The target is the protein component of ribonuclease P from an unclassified bacterium of the Parcubacteria group.

Target sequence: MLPKPHRLNRSKDISHVFQKGRSFFTKILGFKVVKNHLGVSRFGIITSIKVEKRATKRNKIKRRIREIIRLKLPDIKEGYDFLIIALPPIVDKNYQEISETIHQILQKLKLLNK

Starting antibody Fv: VH: EVQLVESGGGLIQPGGSLRLSCAASGLAFDYHDMSWVRQAPGKGLEWVSVINMRGSAEYADSVKGRFTISRDNSKNTLYLQMNSLRAEDTAVYYCARVNIALDSWGQGTLVTVSS VL: DIQMTQSPSSLSASVGDRVTITCQASQDIEDLLNWYQQKPGKAPKLLIYDADSLQTGVPSRFSGSGSGTDFTFTISSLQPEDIATYYCQQDYGDAWTFGQGTRLEIK

The two are predicted to dock like this:
Amino acid sequence: MLPKPHRLNRSKDISHVFQKGRSFFTKILGFKVVKNHLGVSRFGIITSIKVEKRATKRNKIKRRIREIIRLKLPDIKEGYDFLIIALPPIVDKNYQEISETIHQILQKLKLLNK
Amino acid sequence: EVQLVESGGGLIQPGGSLRLSCAASGLAFDYHDMSWVRQAPGKGLEWVSVINMRGSAEYADSVKGRFTISRDNSKNTLYLQMNSLRAEDTAVYYCARVNIALDSWGQGTLVTVSS
Amino acid sequence: DIQMTQSPSSLSASVGDRVTITCQASQDIEDLLNWYQQKPGKAPKLLIYDADSLQTGVPSRFSGSGSGTDFTFTISSLQPEDIATYYCQQDYGDAWTFGQGTRLEIK
């Protein structure tokens, strides 16, 4: 579970990221990201029936992505709202493949502390 | 491999209308923002419009009120409805995918607006 | 709208030369500046995004730098296949704009 300050769950805030966010997509998942001016980064995770029709399996994908983000949180720049969008090929990927993909996207977007 | 194929270009008189289509394959079309960019013969590139995955759009001032970008995610197709066409709209029109920047482009379709 | 001014408008250089093209924005656009290559009769191709990040599959002789208003694109050692027009483009604003282009020829 992400700590409460890092959760992006309000419909208005999610719509704003869709409207104004910069996008980077790989084959298995993508990010939309926008500055929020709050001093903390917040994360929403999106899966759809097109990725997996069973709710329990969609929730498993969401939990894996949440855990990866939680562990990377100290390394991620603050002050951004993130939407993380799972794509259908993610169902065939293990934890480490998803973790590496998330890291590469954060690197390419220059959203890692360094 | 991402493929974008534009169609619907042609010769039209000033004041006329055309609808361009862009058929997309090799990508998860539903999740990408999509853009139209045009290039008048012998001139540089001009951005026309962008549409996000939920259908919200932005337009260049030069086409605002005359052009409408839209998408049909069930057909993996991007559209540009062009109304009240003018001679200065004569250009090759490119469809492009947004992935940070415009990382995949179609071959373009020519629109000629002439009496 | 944010205006993008490229310099020079055209240039001619020899194979092996270092080539530099500049782009100036009418306001601070952070690092949200992209570079495209367009060969005659072809669609543009993305080379550099976010001022300095090399697109996958693009040769390492291409590079970019800058932030704010002043940006530079460099070809470290010009090759014959680099004959093209090069465009900068900002995606900082709601309306995106391209520079007017730089036509590069081989001497």

The site spans helices, strands and loops, mixing hydrophobic residues such as Phe18, Phe25 and Leu87 with basic ones such as Arg22, Lys32 and Lys110. Binder residues are marked VH or VL and numbered sequentially along each chain; unmarked residues belong to the target. All structures and binding outcomes here are computed, not measured. Each mutant is built on and compared with the reference, the best design so far.

## Mutant 1

VL Asp31 forms a salt bridge with Lys110. Does changing it to Phe improve recognition of the target?

Result: No, predicted recognition worsens sharply, and the reference stays. The mutant has no reliably modelled position on the target. The starting design may depend on this charge pair.

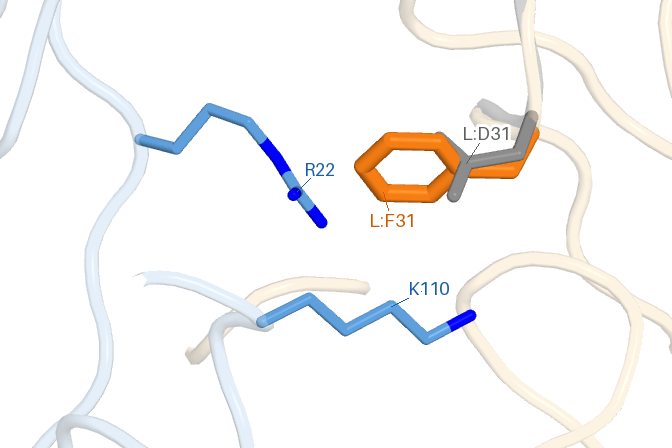
VL Asp31 to Phe near Arg22 and Lys110, with the old side chain gray, the new one orange and target residues blue. Throughout, dashed lines are the polar contacts of just the one model drawn; the discussion ignores those that don't recur across predictions.

## Mutant 2

VL Asp94, in CDR-L3, makes no lasting target contact. Would changing it to Tyr disrupt binding?

Result: No, it is predicted to enhance binding, and the mutant becomes the reference. The ring lies against Lys20, plausibly using the lysine's hydrocarbon stem as a packing surface. Elsewhere, VH Tyr31 gains Pro88 and VH Met53 gains Ile85, while VH Ala28 loosens from Leu87.

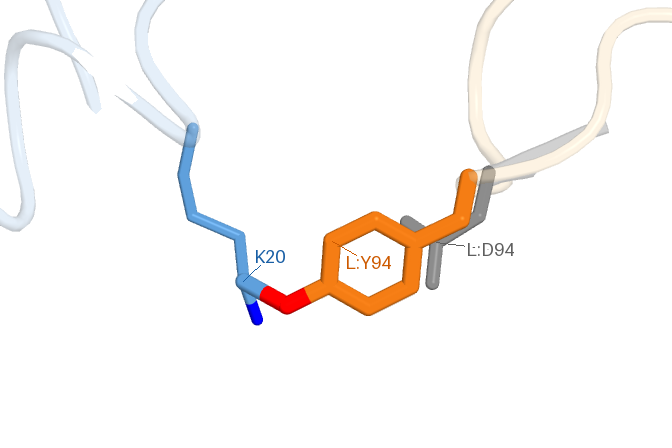
VL Asp94 to Tyr beside Lys20.

## Mutant 3

VH Met53 packs against Phe18, Lys32 and Ile85, while VL Ser53 grazes Lys110. Is a mutant with VH Met53 to Tyr and VL Ser53 to Ala likely to gain or lose affinity?

Result: It is predicted to lose a great deal, and the reference stays. The alanine still grazes Lys110, but the tyrosine keeps only Phe18. A rigid ring may fit worse than flexible methionine, though neither change is tested alone.

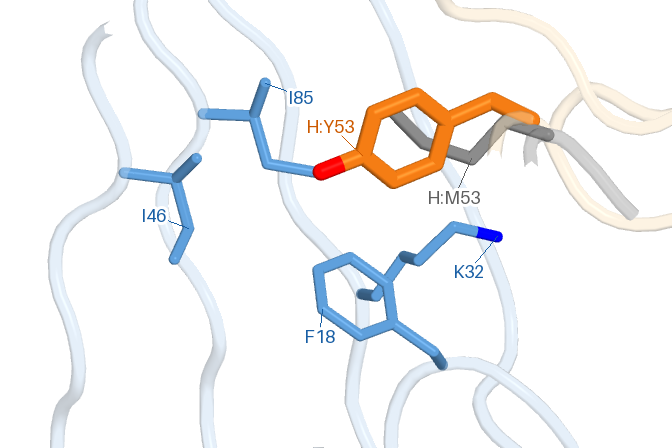
VH Met53 to Tyr among Phe18, Lys32 and Ile85.

## Mutant 4

VH His32 rests on Phe25, and VL Asp91 has no stable target contact. What is the likely effect of VH His32 to Tyr with VL Asp91 to Asn?

Result: Likely a gain in binding, and both changes carry forward. The tyrosine also rests on Phe25, and the asparagine finds no steady partner. Better aromatic packing is possible, but the contacts do not explain the gain.

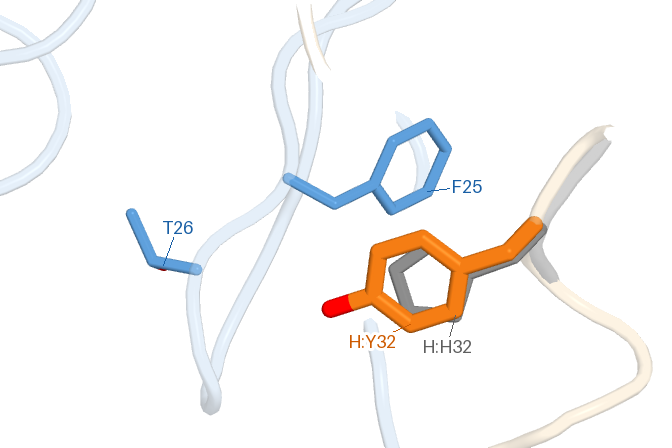
VH His32 to Tyr near Phe25 and Thr26.

## Mutant 5

VH Glu58 brushes Gln19 and Lys20. Does changing it to Asn improve recognition?

Result: No; predicted recognition is about the same, so the glutamate stays. The shorter, neutral asparagine has no consistent contact, suggesting that those light touches contribute little here.

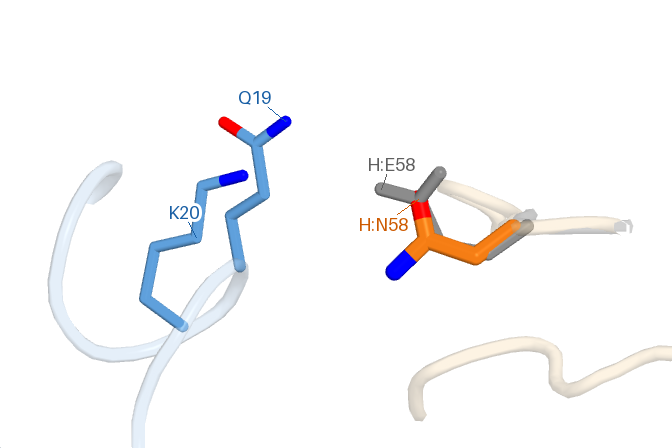
VH Glu58 to Asn near Gln19 and Lys20.

## Mutant 6

VH Ile100, in CDR-H3, makes a backbone-to-backbone hydrogen bond with Ser23 and packs against Phe24 and Leu109. VL Leu32 lies against Arg22. Would VH Ile100 to Pro with VL Leu32 to Phe disrupt binding?

Result: Yes, predicted binding is badly disrupted, and neither change is kept. The phenylalanine still meets Arg22, which gains other contacts, but the proline retains only Phe24. Proline has no backbone NH to donate and restricts the loop's shape, which may explain the lost Ser23 bond and much of the decline.

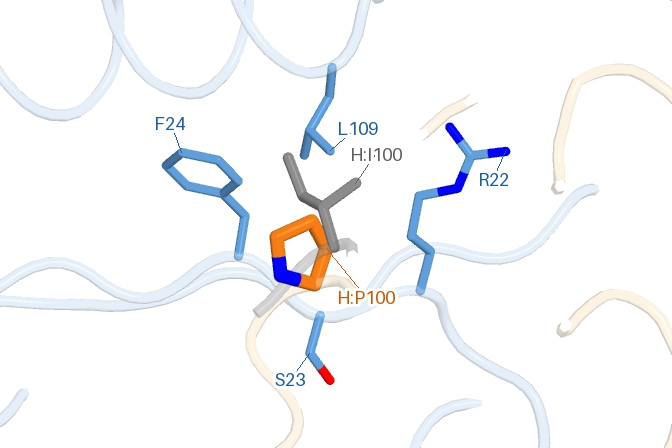
VH Ile100 to Pro near Ser23, Phe24 and Leu109.

## Mutant 7

VH Asp33 forms a salt bridge with Lys32. Is the VH Asp33 to Ala mutant likely to gain or lose affinity?

Result: It is predicted to lose heavily, so the aspartate stays. No dependable bound arrangement emerges. Alanine cannot balance the lysine's charge, suggesting that this pair anchors the interface.

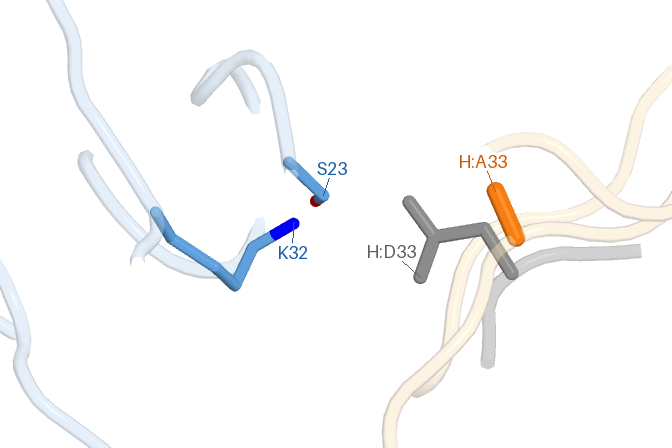
VH Asp33 to Ala near Ser23 and Lys32.

## Mutant 8

VL Asp31 still pairs with Lys110, in a reference that now carries VH Tyr32, VL Asn91 and VL Tyr94. What is the likely effect of VL Asp31 to Phe here?

Result: Likely a gain in binding, giving a new reference. The ring packs against Lys110, and VH Arg54 gains a hydrogen bond to Ser15. The contrast with mutant 1 suggests that the intervening changes steady the complex enough for packing to replace the salt bridge.

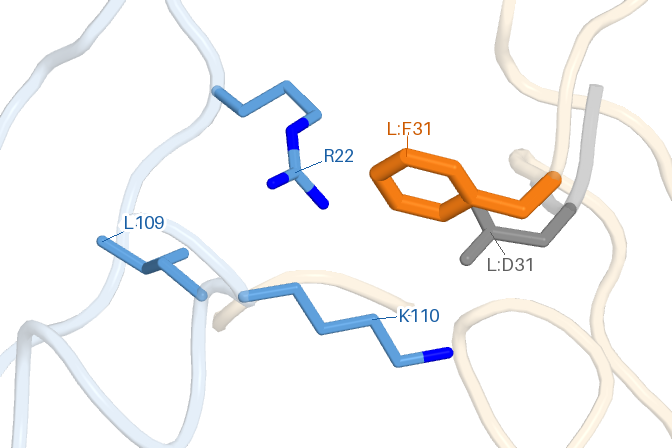
VL Asp31 to Phe near Arg22, Leu109 and Lys110.

## Mutant 9

VH Tyr31 packs against Phe25, Ile85, Leu87 and Pro88. Does changing it to Ile improve recognition?

Result: No, predicted recognition is far worse, and the tyrosine stays. Isoleucine keeps Phe25 and Leu87 but misses Ile85 and Pro88, and the VH Arg54 bond to Ser15 disappears. The smaller side chain apparently cannot span this hydrophobic patch.

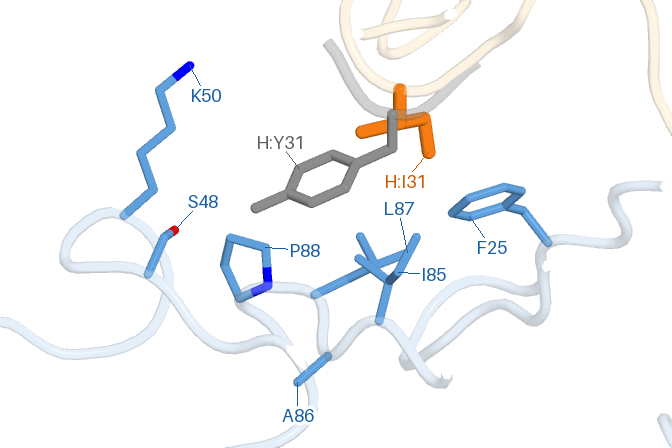
VH Tyr31 to Ile among Phe25, Ile85, Leu87 and Pro88.

## Mutant 10

VH Asn52 hydrogen-bonds to the backbone of Phe18, and VL Asp52 forms a salt bridge with Lys110. Would VH Asn52 to Asp with VL Asp52 to Ser disrupt binding?

Result: Yes, predicted binding weakens, and the reference stays. The new aspartate only skims Phe18 and Gln19, perhaps because it cannot donate a hydrogen bond as the amide can. The serine offers Lys110 a hydrogen bond without a countercharge, and VH Glu58 loses a hydrogen bond it had come to make with Gln19. Either change could be responsible.

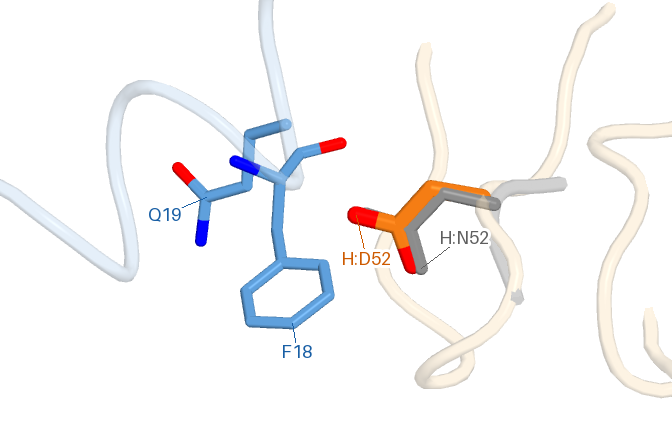
VH Asn52 to Asp near Phe18 and Gln19.

## Mutant 11

VH Ala28 grazes Leu87, VH Asp30 pairs with Lys50, and VH Ser56 brushes Gln19. VL Asp50 has a salt bridge with Arg22 and a backbone hydrogen bond to Lys110. Is a mutant combining VH Ala28 to Leu, VH Asp30 to Glu, VH Ser56 to Thr and VL Asp50 to Asn likely to gain or lose affinity?

Result: It is likely to gain, and all these changes enter the reference. The leucine packs against Leu87, the threonine packs against Gln19, and the glutamate preserves the Lys50 bridge. The asparagine gives up the Arg22 bridge, but keeps the Lys110 bond, packs against that lysine and hydrogen-bonds to the Lys108 backbone. VH Ile100 also reaches Lys108. Fuller packing may explain the gain, but no single change can be credited.

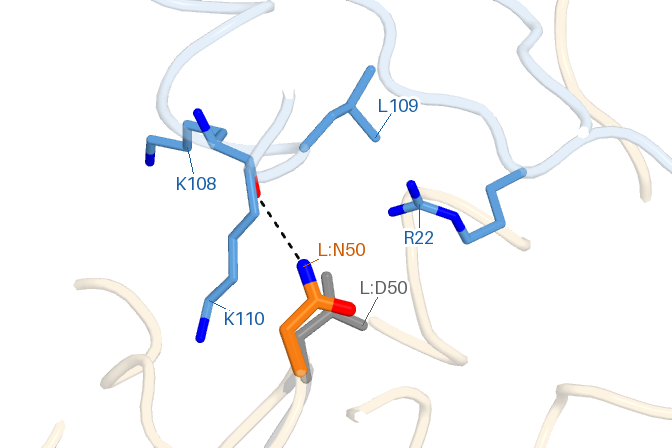
VL Asp50 to Asn near Arg22, Lys108 and Lys110.

## Mutant 12

VL Asp52 retains its salt bridge with Lys110. What is the likely effect of changing it to Glu?

Result: Likely no real change in binding, so the aspartate stays. Glutamate makes the same bridge, the flexible lysine presumably accommodating its extra length.

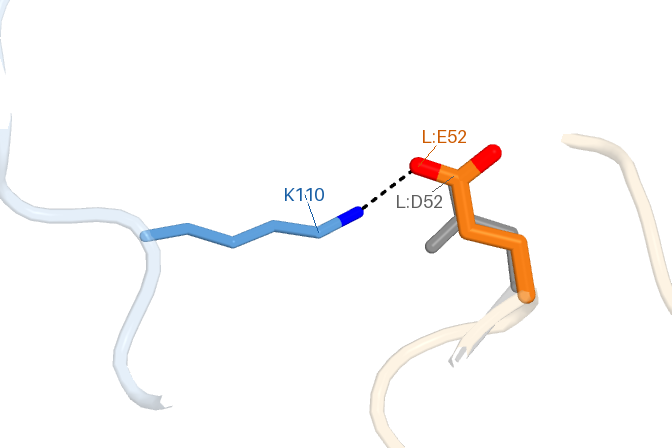
VL Asp52 to Glu beside Lys110.

## Mutant 13

VH Leu28 rests on Leu87, and VH Tyr31 covers Phe25, Ile85, Leu87 and Pro88. Does VH Leu28 to Ile with VH Tyr31 to Met improve recognition?

Result: No, predicted recognition falls steeply, and the reference stays. The isoleucine makes no steady contact, and the methionine misses Ile85 and Pro88. The echo of mutant 9 suggests that the patch needs a broad ring, though losing the leucine's contact may also matter.

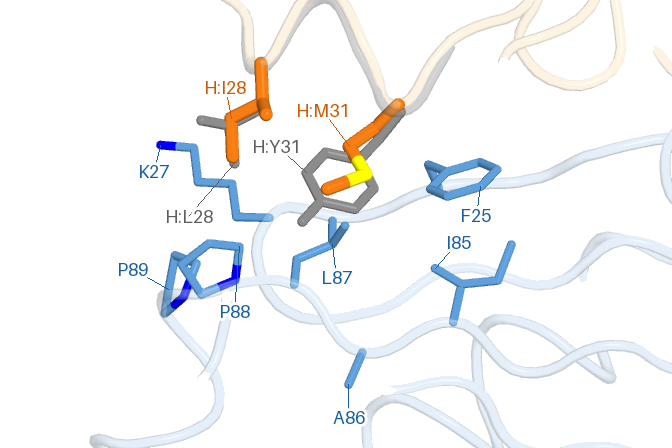
VH Tyr31 to Met and VH Leu28 to Ile near Phe25, Ile85, Leu87 and Pro88.

## Mutant 14

VL Leu32 lies against Arg22. Would VL Leu32 to Phe, on its own, disrupt binding?

Result: No, predicted binding looks undisturbed, and the leucine stays. Phenylalanine packs against the same arginine. This tolerance points to the proline as the problem in mutant 6, although the background has since changed.

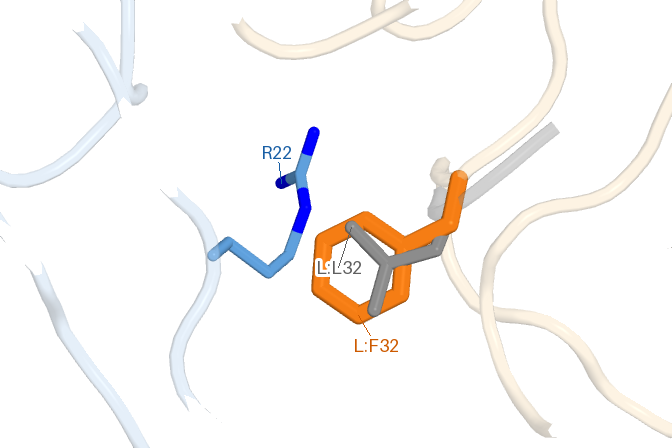
VL Leu32 to Phe beside Arg22.

## Mutant 15

VH Ile100 bonds backbone to backbone with Ser23 and packs against Phe24, Lys108 and Leu109. Is the VH Ile100 to Leu mutant likely to gain or lose affinity?

Result: Likely neither; predicted affinity holds, and the isoleucine stays. Leucine preserves all these contacts, suggesting that the backbone bond and hydrophobic bulk matter more than branching.

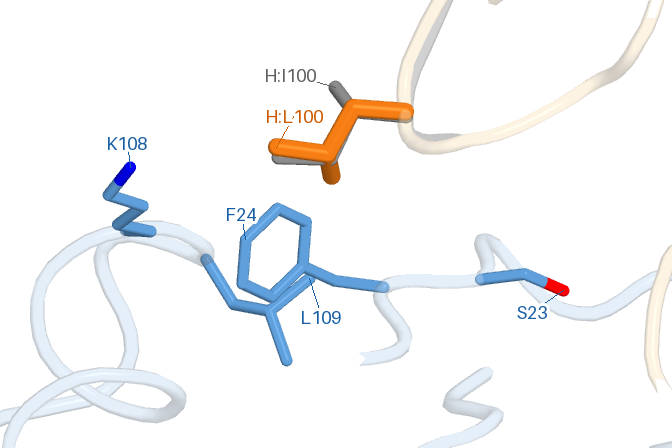
VH Ile100 to Leu among Ser23, Phe24, Lys108 and Leu109.

## What the predictions favor

The best design is mutant 11, predicted to bind far better than the start, with a confidently modelled interface. It has gained Leu28, Glu30, Tyr32 and Thr56 in VH, and Phe31, Asn50, Asn91 and Tyr94 in VL.

Final sequence: VH: EVQLVESGGGLIQPGGSLRLSCAASGLLFEYYDMSWVRQAPGKGLEWVSVINMRGTAEYADSVKGRFTISRDNSKNTLYLQMNSLRAEDTAVYYCARVNIALDSWGQGTLVTVSS VL: DIQMTQSPSSLSASVGDRVTITCQASQDIEFLLNWYQQKPGKAPKLLIYNADSLQTGVPSRFSGSGSGTDFTFTISSLQPEDIATYYCQQNYGYAWTFGQGTRLEIK

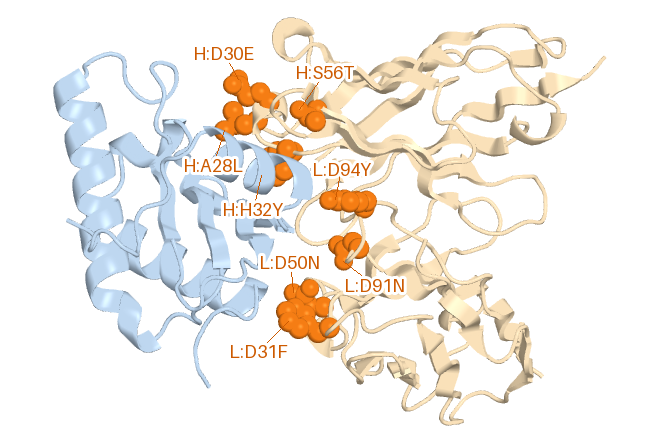
The final complex, with the target pale blue, the binder pale orange and side chains that differ from the start as orange spheres.

The predictions favor a broad aromatic ring at VH 31 across the Phe25 patch, an acid at VH 33 facing Lys32, and isoleucine or leucine at VH 100 with its backbone bonded to Ser23. With less certainty, they favor flexible methionine at VH 53, a hydrogen-bond donor at VH 52, and either acid at VL 52.

Basic target residues also offer packing surfaces: rings suit VL 94 against Lys20 and, in the improved background, VL 31 against Lys110. The predictions argue against smaller aliphatic side chains at VH 31, removing the charge at VH 33, proline at VH 100, and giving up the VL 31 salt bridge before the rest of the interface can support the exchange.